# Reshaping a minibinder against a Paenibacillus YozE protein

A phenylalanine on one of the target's helices lay at the centre of the binding site, with strands and a tryptophan-bearing loop to one side and further helical surface to the other. The target was a YozE family protein from Paenibacillus, possibly a single domain of it, and the binder was a helical protein of 94 residues. Every structure and binding verdict here was computed, and none was measured.

Target sequence: MNRYSRSLVVDGVEIPWTFKIWLSNFKKAELPIGSLAVDILRDKNFPDNDSFNEIFEYLQSQTNDPDILETFKLVWNFYQAST

Starting binder: EDKVDEIIEGVKRLVKLVAEFIKGGIDIEEAEDEYEELLEDLEDNIRYIAKVIRDNADELSEEEKELLFRALAKLFSAYAYLVFLVNYRRRKRQ

Predicted structure:
């Protein structure tokens, strides 16, 4: 069951502020997070939830690259720390 | 240390500039140059603070590292919100 941990209110509309939505805003950024954002948004099988464990297990099933996995963990920490 | 305090103060100023830009709306050619400059400044500060943490990990106290992490989180949050809101408002004006 998907549970949203966060939302934004914009012009009176409540919008889910999920990890994927937050991350999508970085797809054009000239930062390592930008490459991650592009890859995740292109993956139609990427979990559509806010569970760290489900997302990390999915990523482990898709790649052995420790740099990608460590980048995800760092990015997730910033998502969780942001408000 | 004085360096960490300067970084935190610089982040506060930049986040305030982002907030003021958002309040002023997104309009016309002059606003586009400011938008691009804000994005560049946000990216530059993110890179700089990440480098400070990486290069000074052994010298920074746990409190200092926490302050720098929180500053990064604020920059990422400001970046995401700025991009989202600009695109949202552009769609509404069409």

The binder's third helix supplied most of the interface, running from target Phe78 past the central Phe26 to Val10. Its second helix met target Glu30 and Leu31. A script chose the substitutions, all in the binder, and each mutant was built from and compared with the reference, the best design so far.

## 1. p.Glu43Val/p.Arg47Lys/p.Tyr81Ala

Our model estimated that p.Glu43Val/p.Arg47Lys/p.Tyr81Ala diminished binding. Val43 removed a negative charge near target Glu30, and both it and Lys47 still touched target Leu31. However, Lys47 lacked the arginine's hydrogen bond to the Glu30 backbone, and Ala81 lost the tyrosine's contact with target Leu8. These losses may have outweighed any relief of charge repulsion. The starting design remained the reference.

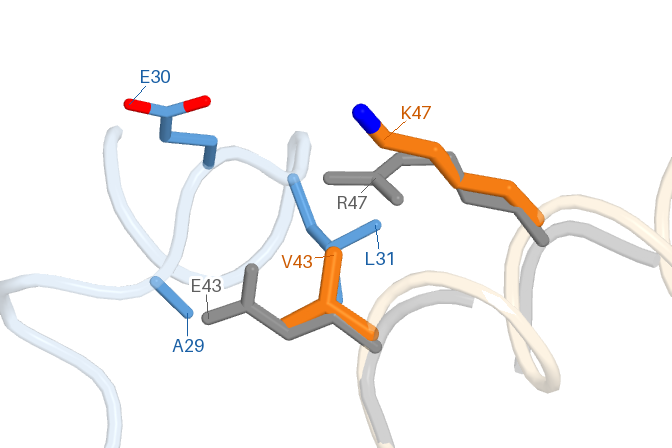
Substitutions p.Glu43Val/p.Arg47Lys near target Ala29, Glu30 and Leu31, with old side chains gray, new ones orange and target residues blue. The close-ups each come from a single predicted structure, whose polar contacts are dashed; only those that persist from model to model count as bonds in the text.

## 2. p.Phe69Asp/p.Ala80Lys

Given p.Phe69Asp/p.Ala80Lys, the binder was expected to bind far worse, and it could not be placed reliably on the target. Binder Phe69 had rested on target Asn77 and Phe78, and Ala80 against target Asn25 and Phe26. Both substitutions brought charge toward aromatic surface, where shedding water is costly, and lysine also needed much more room. Either could have been responsible.

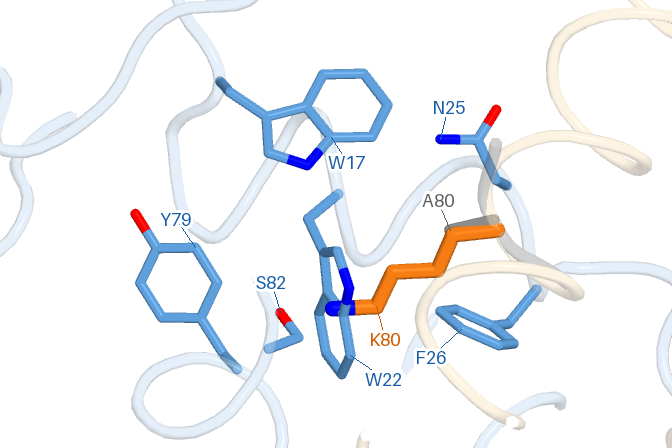
Substitution p.Ala80Lys, laid onto the reference pose, near target Trp17, Trp22, Asn25 and Phe26.

## 3. p.Arg47Met/p.Phe84Ile

With p.Arg47Met/p.Phe84Ile, the binder was likely much poorer than the reference, and no dependable complex emerged. Methionine could not reproduce the hydrogen bond from binder Arg47 to the backbone of target Glu30. Isoleucine, which branches close to the backbone, may have fitted badly where Phe84 had lain against target Ile15 and Trp17. The two effects could not be separated.

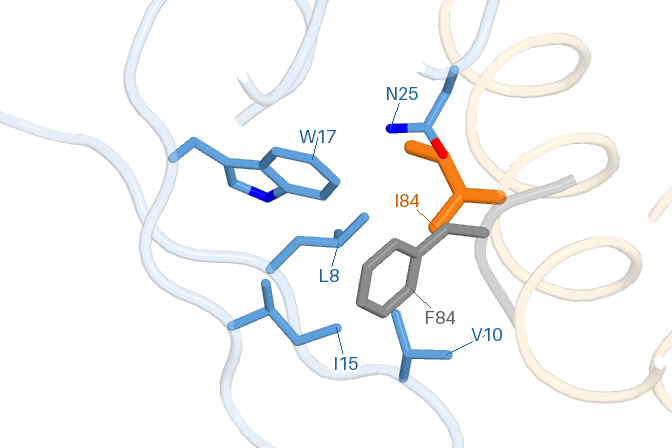
Substitution p.Phe84Ile near target Val10, Ile15, Trp17 and Asn25.

## 4. p.Leu72Tyr/p.Phe76Asn/p.Ser77Glu

For p.Leu72Tyr/p.Phe76Asn/p.Ser77Glu, the computed call was far worse, with the binding mode left uncertain. Binder Phe76 had spanned a hydrophobic patch of target Phe26, Ile33 and Phe78, which a small, polar asparagine would cover poorly. Larger side chains also replaced Leu72, against target Phe78, and Ser77, against target Ser82. Loss of the ring was a plausible cause, although it was not tested alone.

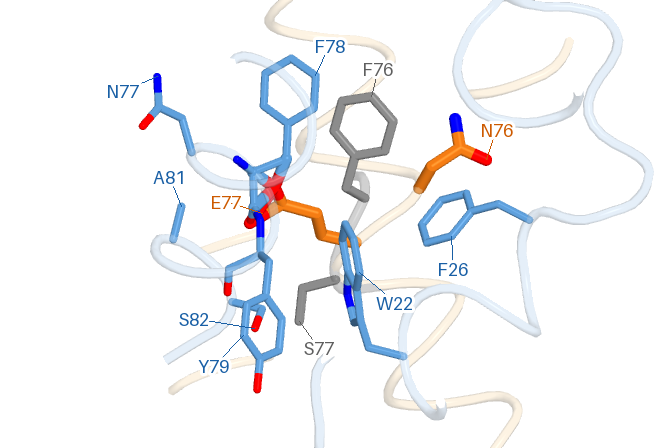
Substitutions p.Phe76Asn/p.Ser77Glu near target Trp22, Phe26, Phe78 and Ser82.

## 5. p.Glu43Ile/p.Arg47His/p.Ala80Val

With p.Glu43Ile/p.Arg47His/p.Ala80Val installed, the design was predicted to be a greatly inferior binder, and its position on the target was unresolved. Binder Glu43 and Arg47 had both touched target Leu31, and histidine probably lacked the arginine's reach to the Glu30 backbone. Valine added only modest bulk at position 80, but even that may have crowded target Asn25 and Phe26.

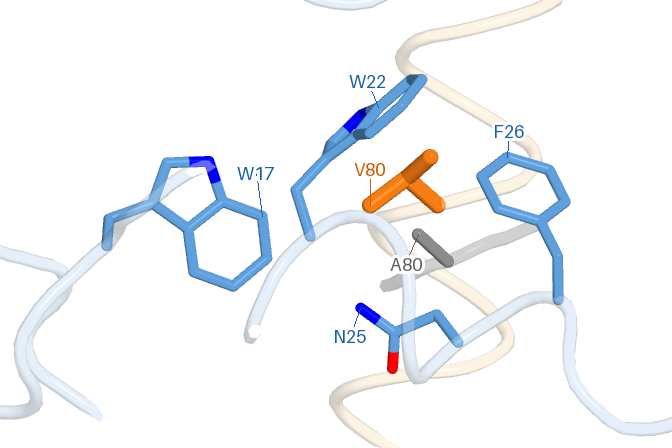
Substitution p.Ala80Val near target Trp17, Trp22, Asn25 and Phe26.

## 6. p.Glu43Leu/p.Arg47Ile/p.Ala73Ser

For the p.Glu43Leu/p.Arg47Ile/p.Ala73Ser mutant, predicted affinity fell relative to the reference. Leu43 reached target Ala29 as well as Leu31, while Ile47 kept Leu31 but gave up the hydrogen bond to Glu30. Ser73 only grazed target Phe78 and Ala81, whereas alanine had sat firmly against the latter.

Unchanged residues shifted too: binder Ile46 lost target Leu31, and binder Tyr79 lost target Ala29. The new hydrophobic side chains seemed to rearrange the packing without strengthening it.

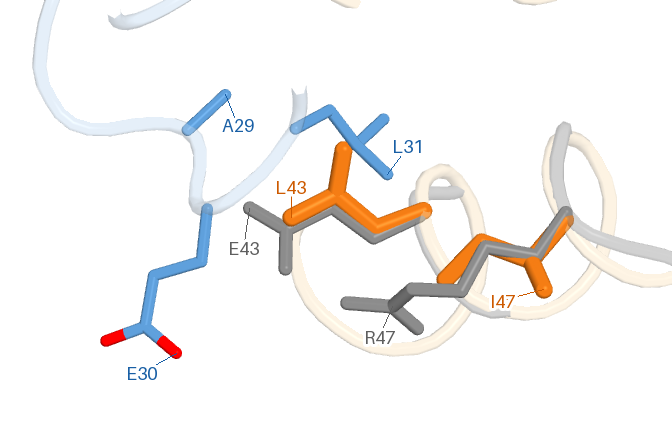
Substitutions p.Glu43Leu/p.Arg47Ile beside target Ala29, Glu30 and Leu31.

## 7. p.Glu43Asn/p.Ala80Leu/p.Leu85Asn

The calculation indicated that p.Glu43Asn/p.Ala80Leu/p.Leu85Asn sharply weakened binding, leaving no trustworthy complex. Asparagines replaced binder Glu43, beside target Glu30 and Leu31, and Leu85, which had merely brushed target Val10. Leucine at position 80 suited target Phe26 chemically, so size was the likelier objection there. A hydrophobic side chain helps only if it has room.

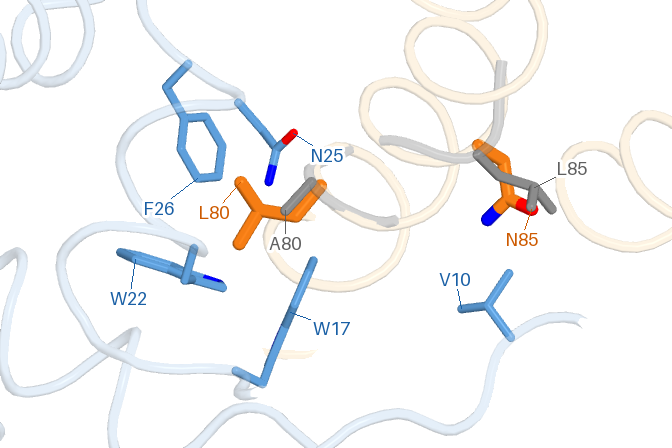
Substitutions p.Ala80Leu/p.Leu85Asn, laid onto the reference pose, near target Val10, Trp22, Asn25 and Phe26.

## 8. p.Phe76Tyr/p.Ala80His

A binder carrying p.Phe76Tyr/p.Ala80His was likely to bind much less well, and no convincing arrangement was found. Tyrosine preserved the ring that had met target Phe26, Ile33 and Phe78, adding just a hydroxyl. Histidine put an entire ring where a methyl group had faced target Asn25 and Phe26. That more drastic substitution was the stronger suspect.

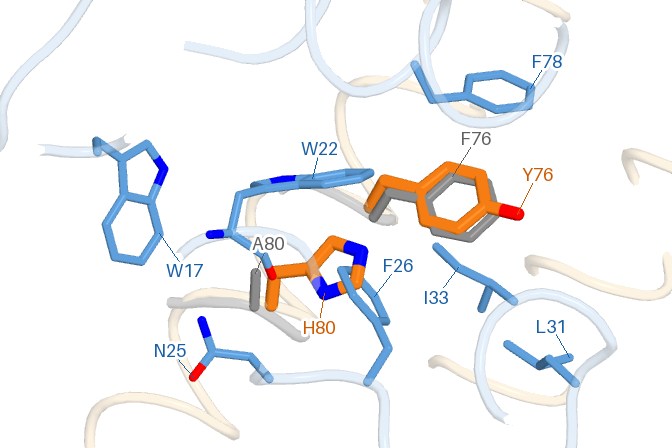
Substitutions p.Phe76Tyr/p.Ala80His, laid onto the reference pose, near target Trp22, Phe26, Ile33 and Phe78.

## 9. p.Phe69Trp/p.Leu85Lys/p.Tyr88Phe

Introducing p.Phe69Trp/p.Leu85Lys/p.Tyr88Phe gave what was likely a poorer binder than the reference. Trp69 held on to target Phe78 but exchanged Asn77 for Leu74. Lys85, like the leucine, scarcely met target Val10, while Phe88 kept Val10 and added Asp11. Nonpolar packing on an aspartate may offer little, but the contacts did not clearly explain the decline.

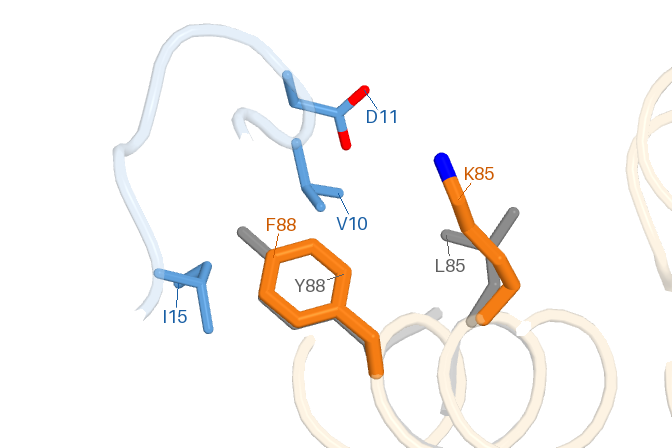
Substitutions p.Leu85Lys/p.Tyr88Phe near target Val10, Asp11 and Ile15.

## 10. p.Asp33Glu/p.Lys92Ala

The modelled verdict on p.Asp33Glu/p.Lys92Ala was no appreciable difference. Neither binder position, 33 on the second helix or 92 at the end of the third, made lasting contact with the target before or after. Losing the lysine's charge apparently mattered little. The starting design was still the reference.

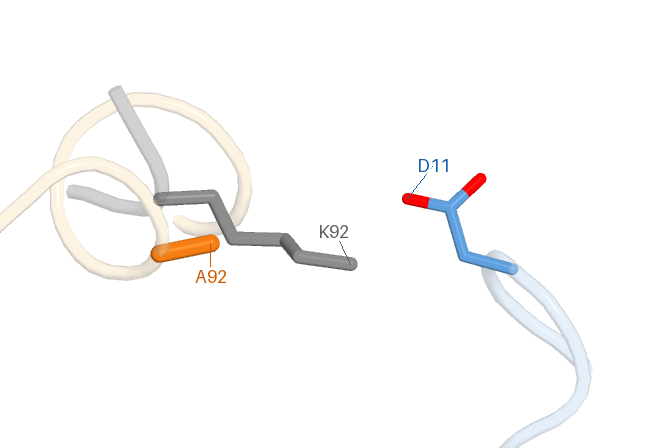
Substitution p.Lys92Ala with target Asp11.

## 11. p.Phe76Tyr/p.Leu85Thr

Once p.Phe76Tyr/p.Leu85Thr was in place, the design was predicted to be a superior binder, and it became the reference. Tyr76 retained the packing on target Phe26, Ile33 and Phe78. Thr85 settled against target Val10, which leucine had only skimmed, perhaps because its compact shape fitted better.

Neither substitution could be credited alone. However, tyrosine was evidently acceptable at position 76, which pointed to His80 as the problem in mutant 8.

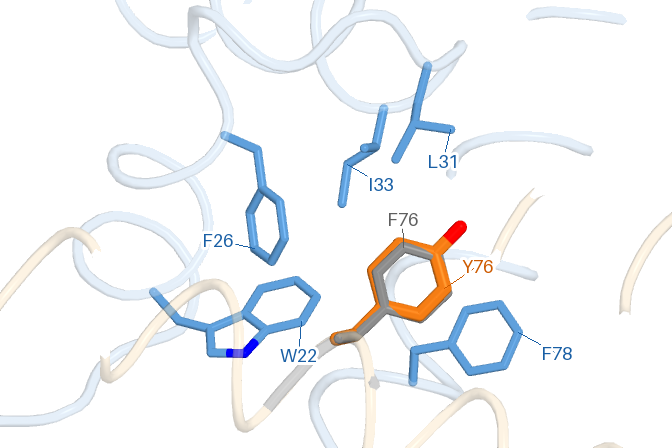
Substitution p.Phe76Tyr near target Trp22, Phe26, Ile33 and Phe78.

## 12. p.Ser77Phe/p.Ala80His

For p.Ser77Phe/p.Ala80His, computed affinity dropped steeply, and the binder found no well-defined seat. In the new reference, binder Ser77 had touched target Ser82 and hydrogen-bonded to its backbone, while Ala80 had nestled among target Trp22, Asn25 and Phe26. Rings at these positions, one helical turn apart, probably kept the helix from approaching closely. Both substitutions were discarded.

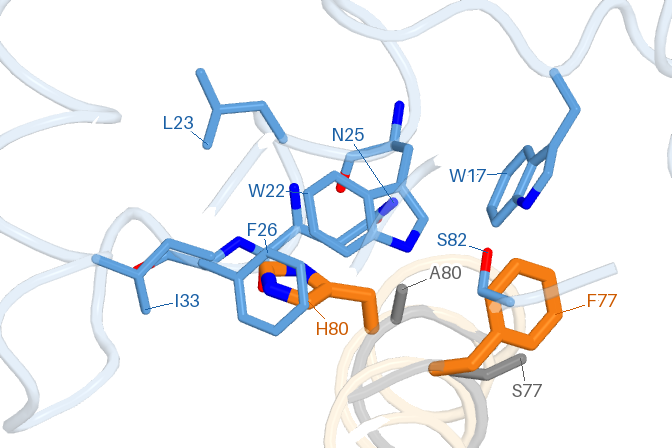
Substitutions p.Ser77Phe/p.Ala80His, laid onto the reference pose, near target Trp22, Asn25, Phe26 and Ser82.

## 13. p.Asp2Val/p.Val18Ile/p.Tyr81Lys

Our model estimated that p.Asp2Val/p.Val18Ile/p.Tyr81Lys boosted binding, and all three substitutions were carried into the new reference. Binder positions 2, in a loop, and 18, on the first helix, stayed clear of the target. Lys81 took over the tyrosine's contact with target Leu8, plausibly using its hydrocarbon stem while its charged tip remained in water. That preserved contact did not explain the gain, and the distant substitutions may have contributed indirectly.

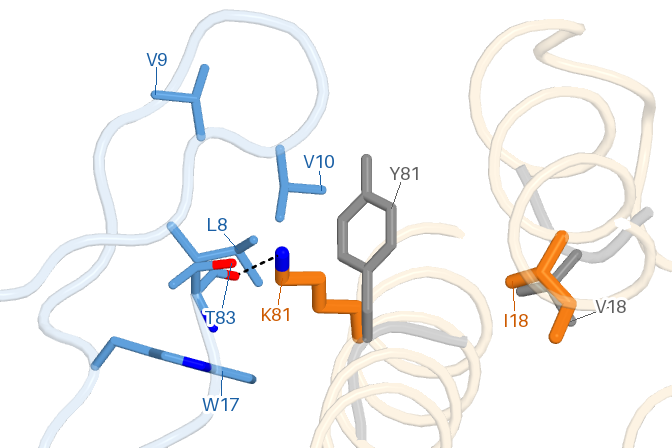
Substitutions p.Val18Ile/p.Tyr81Lys, with target Leu8, Val9, Val10 and Trp17.

## 14. p.Tyr35Lys/p.Ser77Asp

Given p.Tyr35Lys/p.Ser77Asp, the binder was expected to bind about as well as before. Binder position 35 lay off the interface throughout. Asp77 maintained the contact with target Ser82 and added a hydrogen bond to Thr83, but binder Ala80 lost touch with target Trp22. A short polar side chain seemed to suit this edge, although its new bond brought no net benefit. The reference was kept.

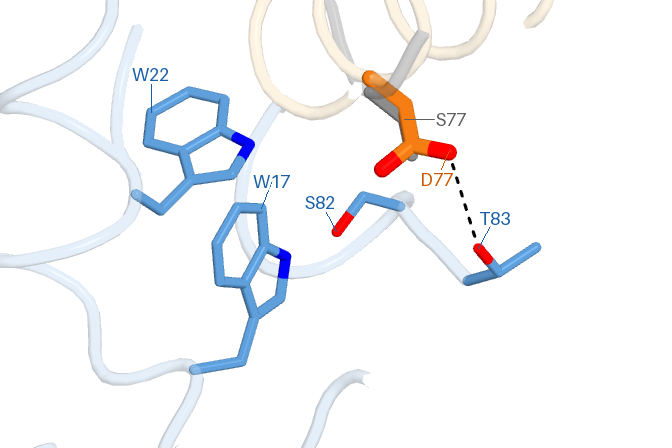
Substitution p.Ser77Asp near target Trp22, Ser82 and Thr83.

## 15. p.Ala73Gly/p.Lys81Arg/p.Phe84Leu

With p.Ala73Gly/p.Lys81Arg/p.Phe84Leu, the binder was likely weaker than the reference. Gly73 lost target Ala81 and only brushed Phe78. Arg81 kept target Leu8 and gained a hydrogen bond to the Val9 backbone. Leu84 retained target Val10 and Trp17 but gave up Ile15 and Asn25, including a backbone hydrogen bond to the latter.

Elsewhere, binder Tyr88 gained target Val13, and binder Ala80 lost target Trp22. Thinner packing, and glycine's tendency to loosen helices, may have outweighed the additions.

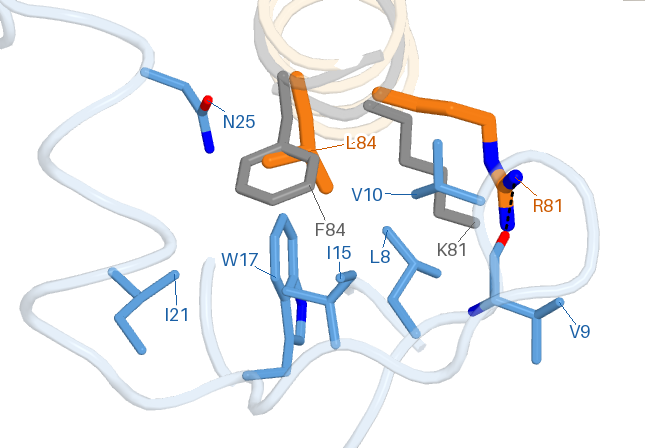
Substitutions p.Lys81Arg/p.Phe84Leu near target Leu8, Val9, Ile15, Trp17 and Asn25.

## 16. p.Ile8Val/p.Leu42Thr

For p.Ile8Val/p.Leu42Thr, the predicted call was essentially no difference. These positions, on the binder's first and second helices, had no persistent target contact in either form. Smaller side chains there apparently left the binding face intact, and the reference was unchanged.

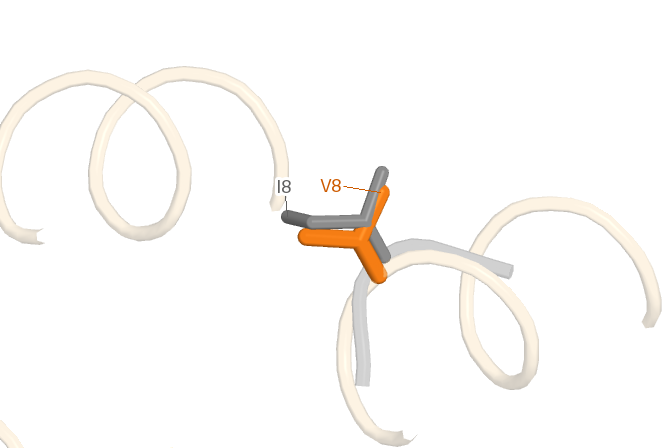
Substitution p.Ile8Val, with no target residue close enough to be drawn.

## 17. p.Ser77Asp/p.Phe84Ala

With p.Ser77Asp/p.Phe84Ala installed, the design was modelled as a roughly equivalent binder, and it was not adopted. Asp77 hydrogen-bonded to target Ser82 and the Thr83 backbone. Ala84 kept target Trp17 and the backbone hydrogen bond to Asn25, but lost the ring's packing on Val10, Ile15 and Asn25. Binder Tyr88 picked up target Val13, while binder Ala80 lost target Trp22 and Asn25.

The new contacts may have offset the losses. Phe84 was dispensable in this setting, so a missing ring alone was an unconvincing explanation for mutants 3 and 15.

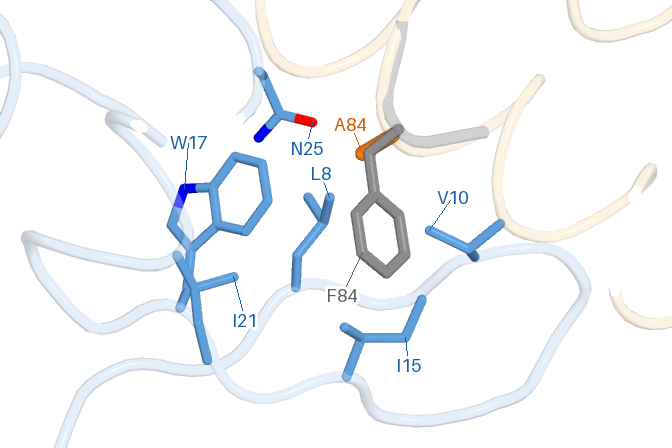
Substitution p.Phe84Ala near target Val10, Ile15, Trp17 and Asn25.

## The resulting design

Mutant 13 was the best overall, carrying p.Asp2Val/p.Val18Ile/p.Phe76Tyr/p.Tyr81Lys/p.Leu85Thr relative to the start. It was predicted to bind far better than the starting design, with a confidently modelled interface that included a salt bridge from binder Arg89 to target Asp11.

Final binder: EVKVDEIIEGVKRLVKLIAEFIKGGIDIEEAEDEYEELLEDLEDNIRYIAKVIRDNADELSEEEKELLFRALAKLYSAYAKLVFTVNYRRRKRQ

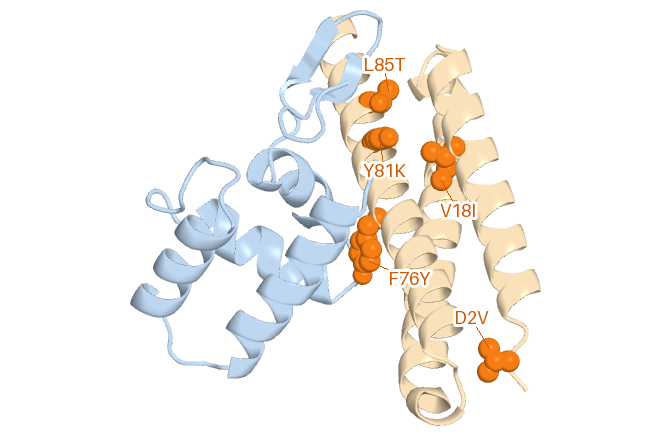
The whole final complex, with the target pale blue, the binder pale orange and side chains that differ from the start as orange spheres.

## What the target favored

The predictions favored a closely seated third helix, with an aromatic ring at binder position 76 covering target Phe26, Ile33 and Phe78, supported by binder Phe69, Leu72 and Tyr79. They favored alanine at binder position 80, facing target Trp17, Trp22, Asn25 and Phe26, and at 73, facing target Ala81. Position 77 accepted a short polar side chain, serine or aspartate.

Toward the target's strands, the preferred binder had Lys81 on Leu8, and Thr85 and Tyr88 on Val10. Binder Phe84 packed broadly there, although alanine was tolerated alongside Asp77. On the second helix, the predictions favored keeping Arg47 bonded to the target's Glu30 backbone, and no mutant that replaced binder Glu43 improved, despite the charge repulsion it faced.

Since substitutions always came in groups, these preferences remained inferences. The predictions argued against a small polar residue at binder position 76, charge at 69, serine or glycine at 73, bulk at 77 and, most consistently, anything larger than alanine at 80.